# Side-chain swaps in a nanobody against a bacterial MarR regulator

A tryptophan in a loop, set among helices, is the landmark of this site on a bacterial MarR family EPS-associated transcriptional regulator. The binder is a 113-residue nanobody with three binding loops, CDR1 to CDR3. Every structure and outcome here is a computer prediction, and no binding has been measured.

Target sequence: MSNQELEYRALKILEQRPNLTQRQLAEELGVSLGKTHYLVKSFIDVGWIKLDNFQRSDNKWGYMYLLTPMGLVEKAAITSRFLVRKKQEYTQLQKEIVQLQEEVYQQKHLK

Starting nanobody: QVQLQESGGGLVQAGGSLRLSCAASGNTFSSWVTGWYRQAPGKEREFVAAIARGGDTNYADSVKGRFTISRDNAKNTVYLQMNSLKPEDTAVYYCASGLPEYWGQGTQVTVSS

Residues are numbered sequentially along each chain, without an antibody numbering scheme. All swaps are in the nanobody, and each mutant is made from and compared with the parent sequence, the best design so far.

Mutant 1. Val33 in CDR1 rests against target Val46 and Trp48, while Pro100 in CDR3 lies against target Tyr38 and hydrogen-bonds to it through the backbone. With Val33Trp and Pro100Leu, predicted binding deteriorates sharply, and the parent stays. No reliable complex emerges. Losing proline's rigid ring may loosen CDR3, but the two swaps cannot be judged separately.

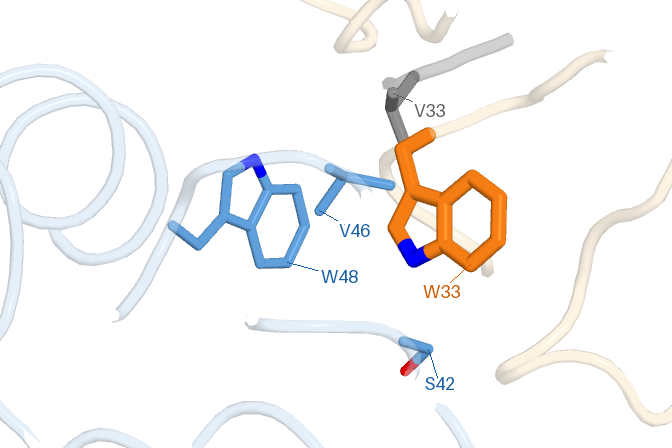
Val33Trp beside target Ser42, Val46 and Trp48, with the old side chain gray, the new one orange and target residues blue. Only one of the repeated predictions is pictured each time, with dashes for its possible hydrogen bonds; the description keeps to bonds found in a majority of the models.

Mutant 2. The nanobody is changed by Arg53Ile and Leu99Gly. Arg53 in CDR2 only grazes target Glu74, whereas Leu99 in CDR3 contacts target Glu7, Ser42, Phe43, Val46 and Trp48. A large impairment is predicted, so neither swap is kept. The binder has no dependable placement, plausibly because glycine strips away a well-engaged hydrophobic side chain.

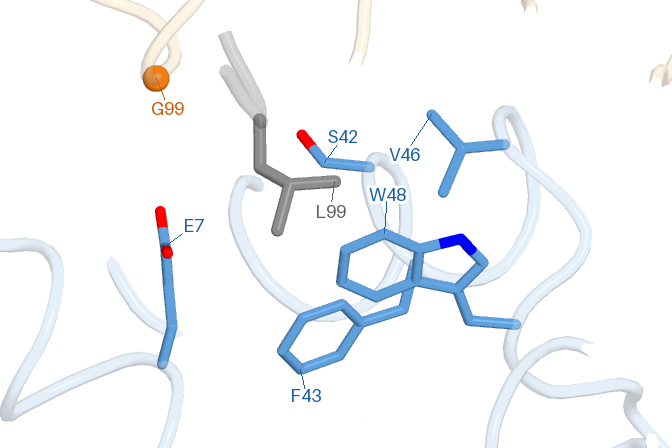
Leu99Gly laid onto the parent's pose, with target Glu7, Ser42, Phe43, Val46 and Trp48.

Mutant 3. Phe29 in CDR1 has no consistent partner, Val33 meets target Val46 and Trp48, and Arg53 skims target Glu74. Together, Phe29Asp, Val33Trp and Arg53Ser seem to enhance predicted affinity, and this becomes the parent sequence. The pose shifts: Asp29 forms a salt bridge with target Arg85, Trp33 adds target Ser42 to its partners, and Ser53 hydrogen-bonds to target Arg81. Leu99 loses target Glu7 and Ser42. Removing one positive charge and adding a negative one probably suits this arginine-bearing helix. Trp33 is evidently tolerated here, which casts suspicion on Pro100Leu in mutant 1.

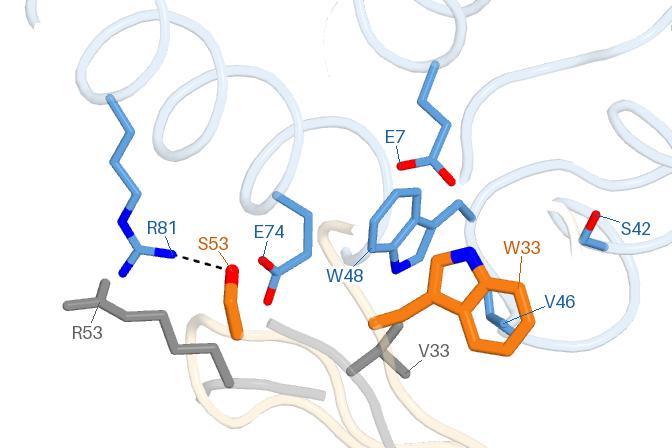
Val33Trp and Arg53Ser with target Glu7, Ser42, Val46, Trp48, Glu74 and Arg81.

Mutant 4. Ser31 in CDR1 hydrogen-bonds to target Gln4 and Glu7, and Gly54 in CDR2 brushes target Glu74 and Arg81. With Ser31Ile and Gly54Ala, computed binding improves, and both carry forward. Ile31 makes little contact, but the backbones of Ala54 and Ser53 now bond to target Glu74, and Trp33 gains a hydrogen bond to target Glu7. The benefit may come from how the loops settle.

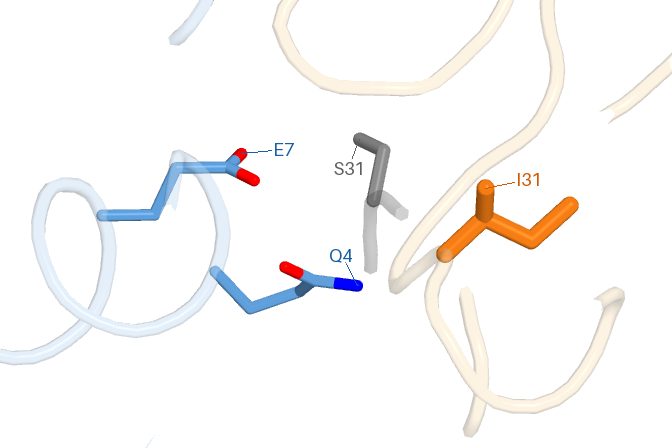
Ser31Ile near target Gln4 and Glu7.

Mutant 5. The swaps are Thr57Pro, in CDR2 at the fringe of target Met70, and Pro100Val, at the contact with target Tyr38. The model predicts a severe impairment, and the parent stands. Pro57 remains peripheral, Val100 scarcely reaches the tyrosine, and Leu99 loses it too. Pro100 may hold CDR3 in shape, though the new proline could also strain CDR2.

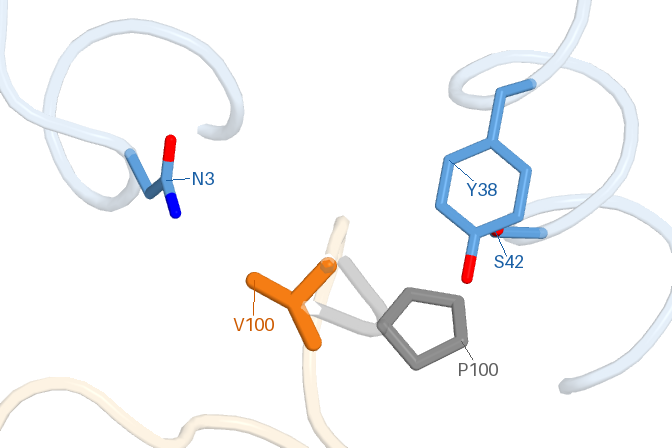
Pro100Val with target Asn3, Tyr38 and Ser42.

Mutant 6. Trp32 in CDR1 spans target Gln4, Glu7, Ile78 and Arg81; Trp33 covers target Val46 and Trp48; Asp56 in CDR2 adjoins target Met70 and Glu74. Trp32Leu, Trp33Ser and Asp56His seem to diminish modelled affinity greatly and are dropped. Leu32 retains only target Ile78 and Arg81, Ser33 hardly reaches its patch, and His56 leans on target Met70 and Val73. Shrinking two broad rings likely leaves too much surface uncovered.

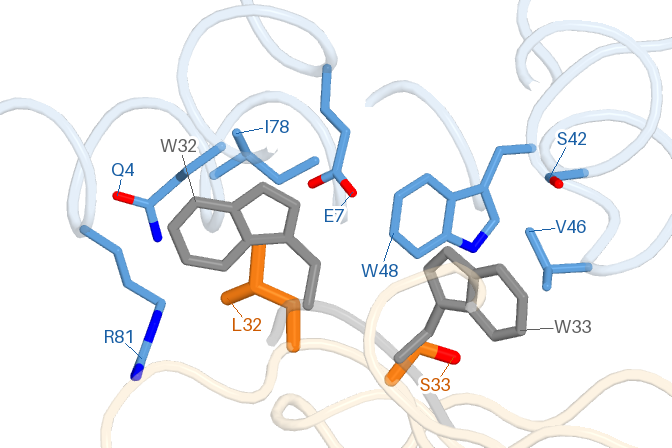
Trp32Leu and Trp33Ser with target Gln4, Glu7, Val46, Trp48, Ile78 and Arg81.

Mutant 7. Ser30 in CDR1 bonds through its backbone to target Gln4, Ser53 bonds to target Glu74 and Arg81, and Gly98 in CDR3 grazes target Asn3. With Ser30Tyr, Ser53Glu and Gly98His, predicted binding deteriorates, leaving the parent in place. Tyr30 reaches target Arg85, Glu53 forms a salt bridge with target Arg81, and His98 bonds to target Glu7. However, CDR3 loses its backbone bonds to target Tyr38 and Ser42, which may outweigh those attractive additions.

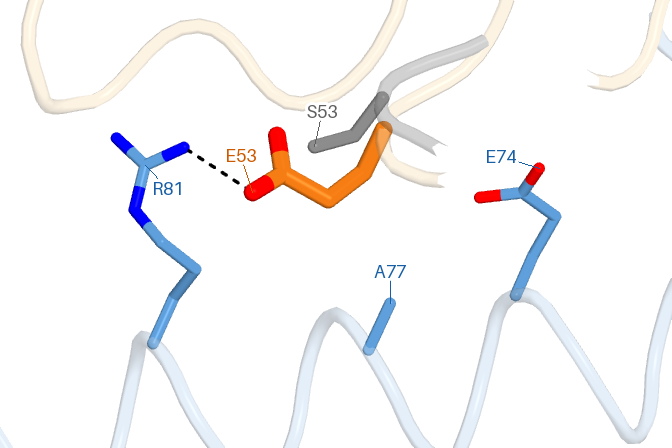
Ser53Glu with target Glu74, Ala77 and Arg81.

Mutant 8. The nanobody receives Trp33Val, Ala52Leu and Pro100Thr. Trp33 bonds to target Glu7 and covers the Val46 patch, Ala52 in CDR2 meets target Trp48 and Glu74, and Pro100 holds target Tyr38. Predicted binding suffers heavily, and nothing is retained. No trustworthy pose remains to explain this, but all three nanobody loops are disturbed at once.

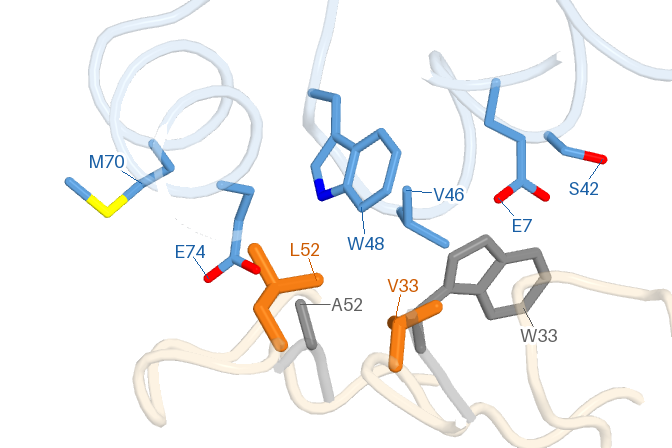
Trp33Val and Ala52Leu with target Glu7, Val46, Trp48, Met70 and Glu74.

Mutant 9. Ile31 lightly touches target Gln4 and Arg81, Leu99 now nestles among target Asn3, Glu7, Tyr38 and Leu39, and Glu101 in CDR3 bonds to target Asn3. Ile31Gln, Leu99Glu and Glu101Tyr appear to cut predicted affinity steeply, so the parent remains. The model finds no convincing arrangement. A carboxylate at position 99 would face hydrophobic groups and the like charge of target Glu7, a plausible liability.

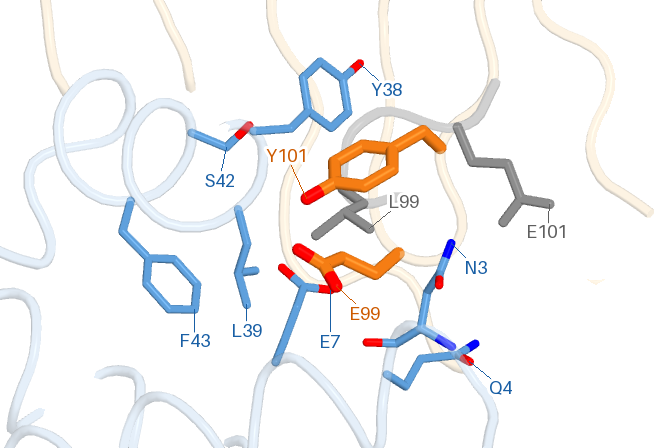
Leu99Glu and Glu101Tyr laid onto the parent's pose, with target Asn3, Glu7, Tyr38 and Leu39.

Mutant 10. Trp33 sits against target Val46 and Trp48, and Pro100 against target Tyr38. With Trp33Lys and Pro100Ser, computed binding falls far below the parent's, and both are discarded. The complex is too uncertain to read. Lysine could in principle pair with target Glu7, but both swaps put polar groups where rings meet largely nonpolar surfaces.

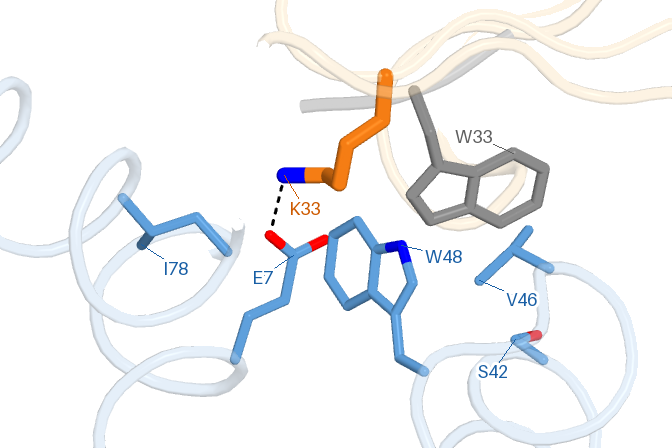
Trp33Lys with target Glu7, Ser42, Val46, Trp48 and Ile78.

Mutant 11. The changes are Asn58Val and Leu99Val. Asn58 in CDR2 hydrogen-bonds to the backbone of target Asp45, and Leu99 reaches target Tyr38 and Leu39. A major impairment is predicted, and the parent is kept. No pose is well supported. Valine cannot make asparagine's side-chain bond and is shorter than leucine, so either swap could be costly.

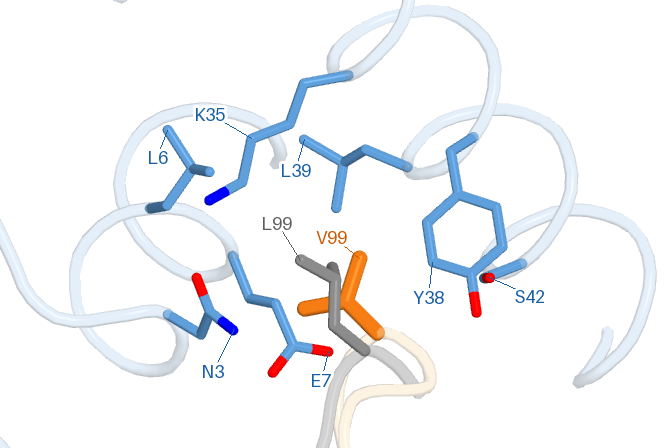
Leu99Val laid onto the parent's pose, with target Asn3, Leu6, Glu7, Lys35, Tyr38 and Leu39.

Mutant 12. Asp56 touches target Met70 and bonds through its backbone to target Glu74, bringing two negative charges close. Leu99 contacts target Asn3, Glu7, Tyr38 and Leu39. Asp56Gly and Leu99Met seem to enhance modelled affinity, giving a new parent sequence. Gly56 keeps the backbone bond, and Gly55 adds another to the same glutamate. Met99 trades target Glu7 for Leu6 and Lys35. Relief of repulsion and a longer, flexible side chain may both contribute.

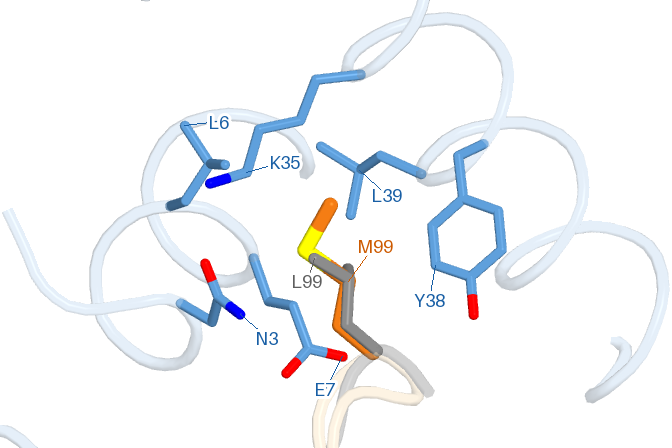
Leu99Met with target Asn3, Leu6, Glu7, Lys35, Tyr38 and Leu39.

Mutant 13. Ser30 bonds to target Gln4, Ala52 abuts target Trp48 and Glu74, and Asn58 bonds to the backbone of target Asp45. With Ser30Thr, Ala52Ile and Asn58Lys, predicted binding deteriorates drastically, and the parent holds. The binder cannot be placed with confidence. Lysine might look complementary to that aspartate, but the existing bond is to its backbone and may need asparagine's short amide; Ile52 could also crowd the site.

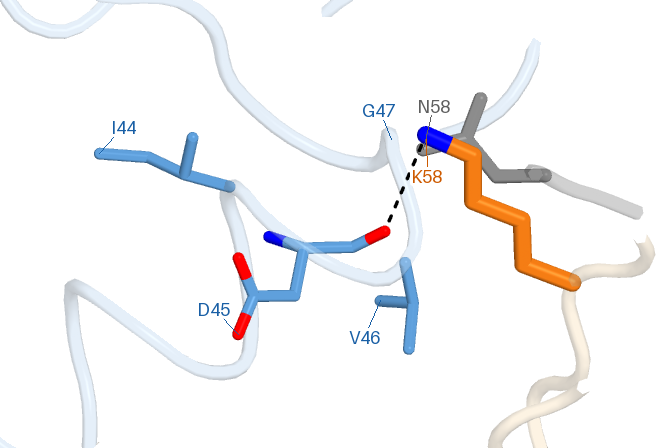
Asn58Lys with target Ile44, Asp45, Val46 and Gly47.

Mutant 14. The nanobody is changed by Ile31Ser, Trp33Ile and Met99Gly. Ile31 now bonds through its backbone to target Arg81, Trp33 bonds to target Glu7, and Met99 lies along target Leu6, Tyr38 and Leu39. The prediction is impairment, so the parent continues. Ser31 takes up a bond to target Glu7 and Ile33 still covers target Val46 and Trp48, but Gly99 makes almost no contact. That vacancy and two lost CDR2 bonds to target Glu74 probably account for the decline.

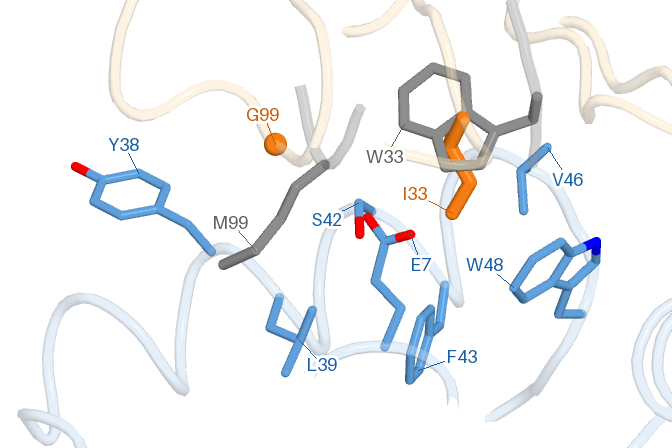
Trp33Ile and Met99Gly with target Glu7, Tyr38, Leu39, Ser42, Val46 and Trp48.

Mutant 15. Ala50 in CDR2 touches target Val46, and Gly98 skims target Asn3 and Glu7. Ala50Phe and Gly98Leu seem to diminish computed affinity sharply and are set aside. Both new side chains meet target Val46 and Trp48, but the pose shifts: Trp33 moves to target Glu74, Ile78 and Arg81, and Trp32 loses target Gln4. Extra bulk apparently competes for a patch that is already occupied.

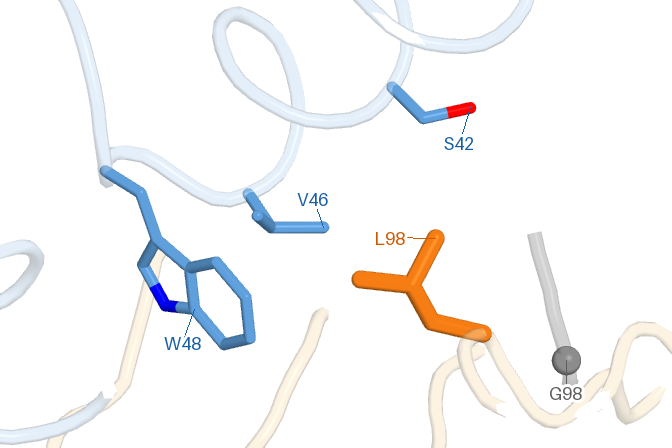
Gly98Leu with target Ser42, Val46 and Trp48.

Mutant 16. In CDR1, Thr28 grazes target Arg81 and Asp29 now bonds to it through the backbone. With Thr28Arg and Asp29Glu, predicted binding holds about steady, and the parent is retained. Arg28 stays marginal, while the backbone of Glu29 bonds to target Gln4 instead. These edge positions seem to depend little on the exact side chains tried here.

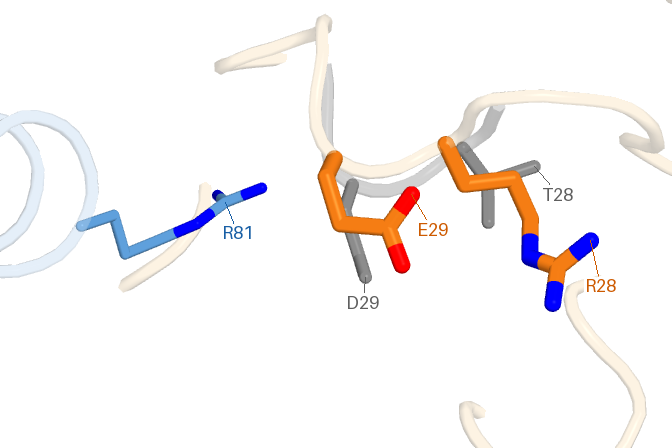
Asp29Glu and Thr28Arg near target Arg81.

Mutant 17. The swaps are Ile31Ser, Ala52Leu and Met99Phe, at residues that respectively contact target Arg81, the Trp48 and Glu74 pair, and the surface around Tyr38. Modelled binding is impaired, and the parent stays. Ser31 again bonds to target Glu7, and Leu52 adds target Val46 and Met70, but Gly55 and Gly56 lose their bonds to target Glu74. Phe99 lacks methionine's contacts with target Tyr38 and Ser42. The bulkier side chains may nudge both loops out of position.

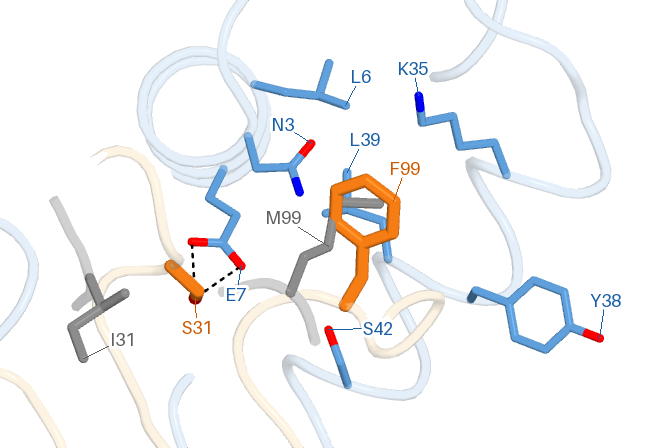
Met99Phe and Ile31Ser with target Asn3, Leu6, Glu7, Lys35, Tyr38, Leu39 and Ser42.

Mutant 18. Thr57 sits at the edge of target Met70, while Met99 reaches target Lys35 and bonds through its backbone to target Ser42. Thr57Pro and Met99Ile seem to diminish predicted affinity, and neither is kept. Ile99 gains target Glu7 but loses both of those contacts. Pro57 adds nothing, and neighboring Gly56 loses its bond to target Glu74. Early branching at 99 or a constrained backbone at 57 could be responsible.

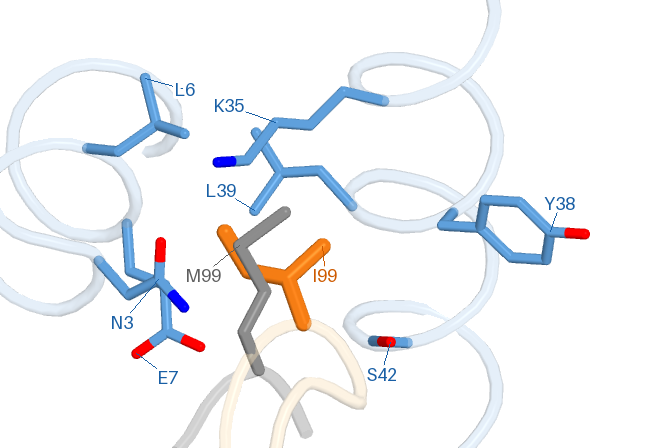
Met99Ile with target Asn3, Leu6, Glu7, Lys35, Tyr38, Leu39 and Ser42.

The best design overall is mutant 12, carrying Phe29Asp, Ser31Ile, Val33Trp, Arg53Ser, Gly54Ala, Asp56Gly and Leu99Met. It is predicted to bind far better than the starting nanobody, although its modelled interface is only moderately certain.

Final nanobody: QVQLQESGGGLVQAGGSLRLSCAASGNTDSIWWTGWYRQAPGKEREFVAAIASAGGTNYADSVKGRFTISRDNAKNTVYLQMNSLKPEDTAVYYCASGMPEYWGQGTQVTVSS

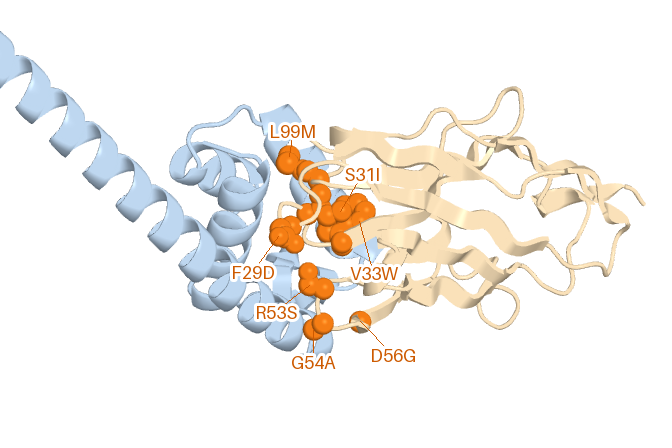
The whole final complex, with the target pale blue, the nanobody pale orange and side chains that differ from the start as orange spheres.

What does this target want from a binder? Because swaps always come in groups, the preferences at single positions are inferences. In CDR1, the predictions favor two large aromatics: Trp32 spanning target Gln4, Glu7, Ile78, Arg81 and Phe82, and Trp33 covering target Val46 and Trp48 while bonding to Glu7. In CDR2, they favor small residues at 50 and 52, then small, uncharged residues from 53 to 56 whose backbones gather around target Glu74. Ser53 also bonds to target Arg81, and Asn58 to the backbone of target Asp45. In CDR3, they favor a long, flexible hydrophobic residue at 99, with methionine faring best, and Pro100 against target Tyr38.

The predictions argue against replacing Pro100 or Asn58, adding bulk at 50, 52 or 98, and putting proline at 57. They also disfavor a tiny, charged, aromatic or beta-branched residue at 99, and an acid at 56 beside target Glu74. New side-chain contacts tend to be a poor bargain when they cost the loops their backbone hydrogen bonds.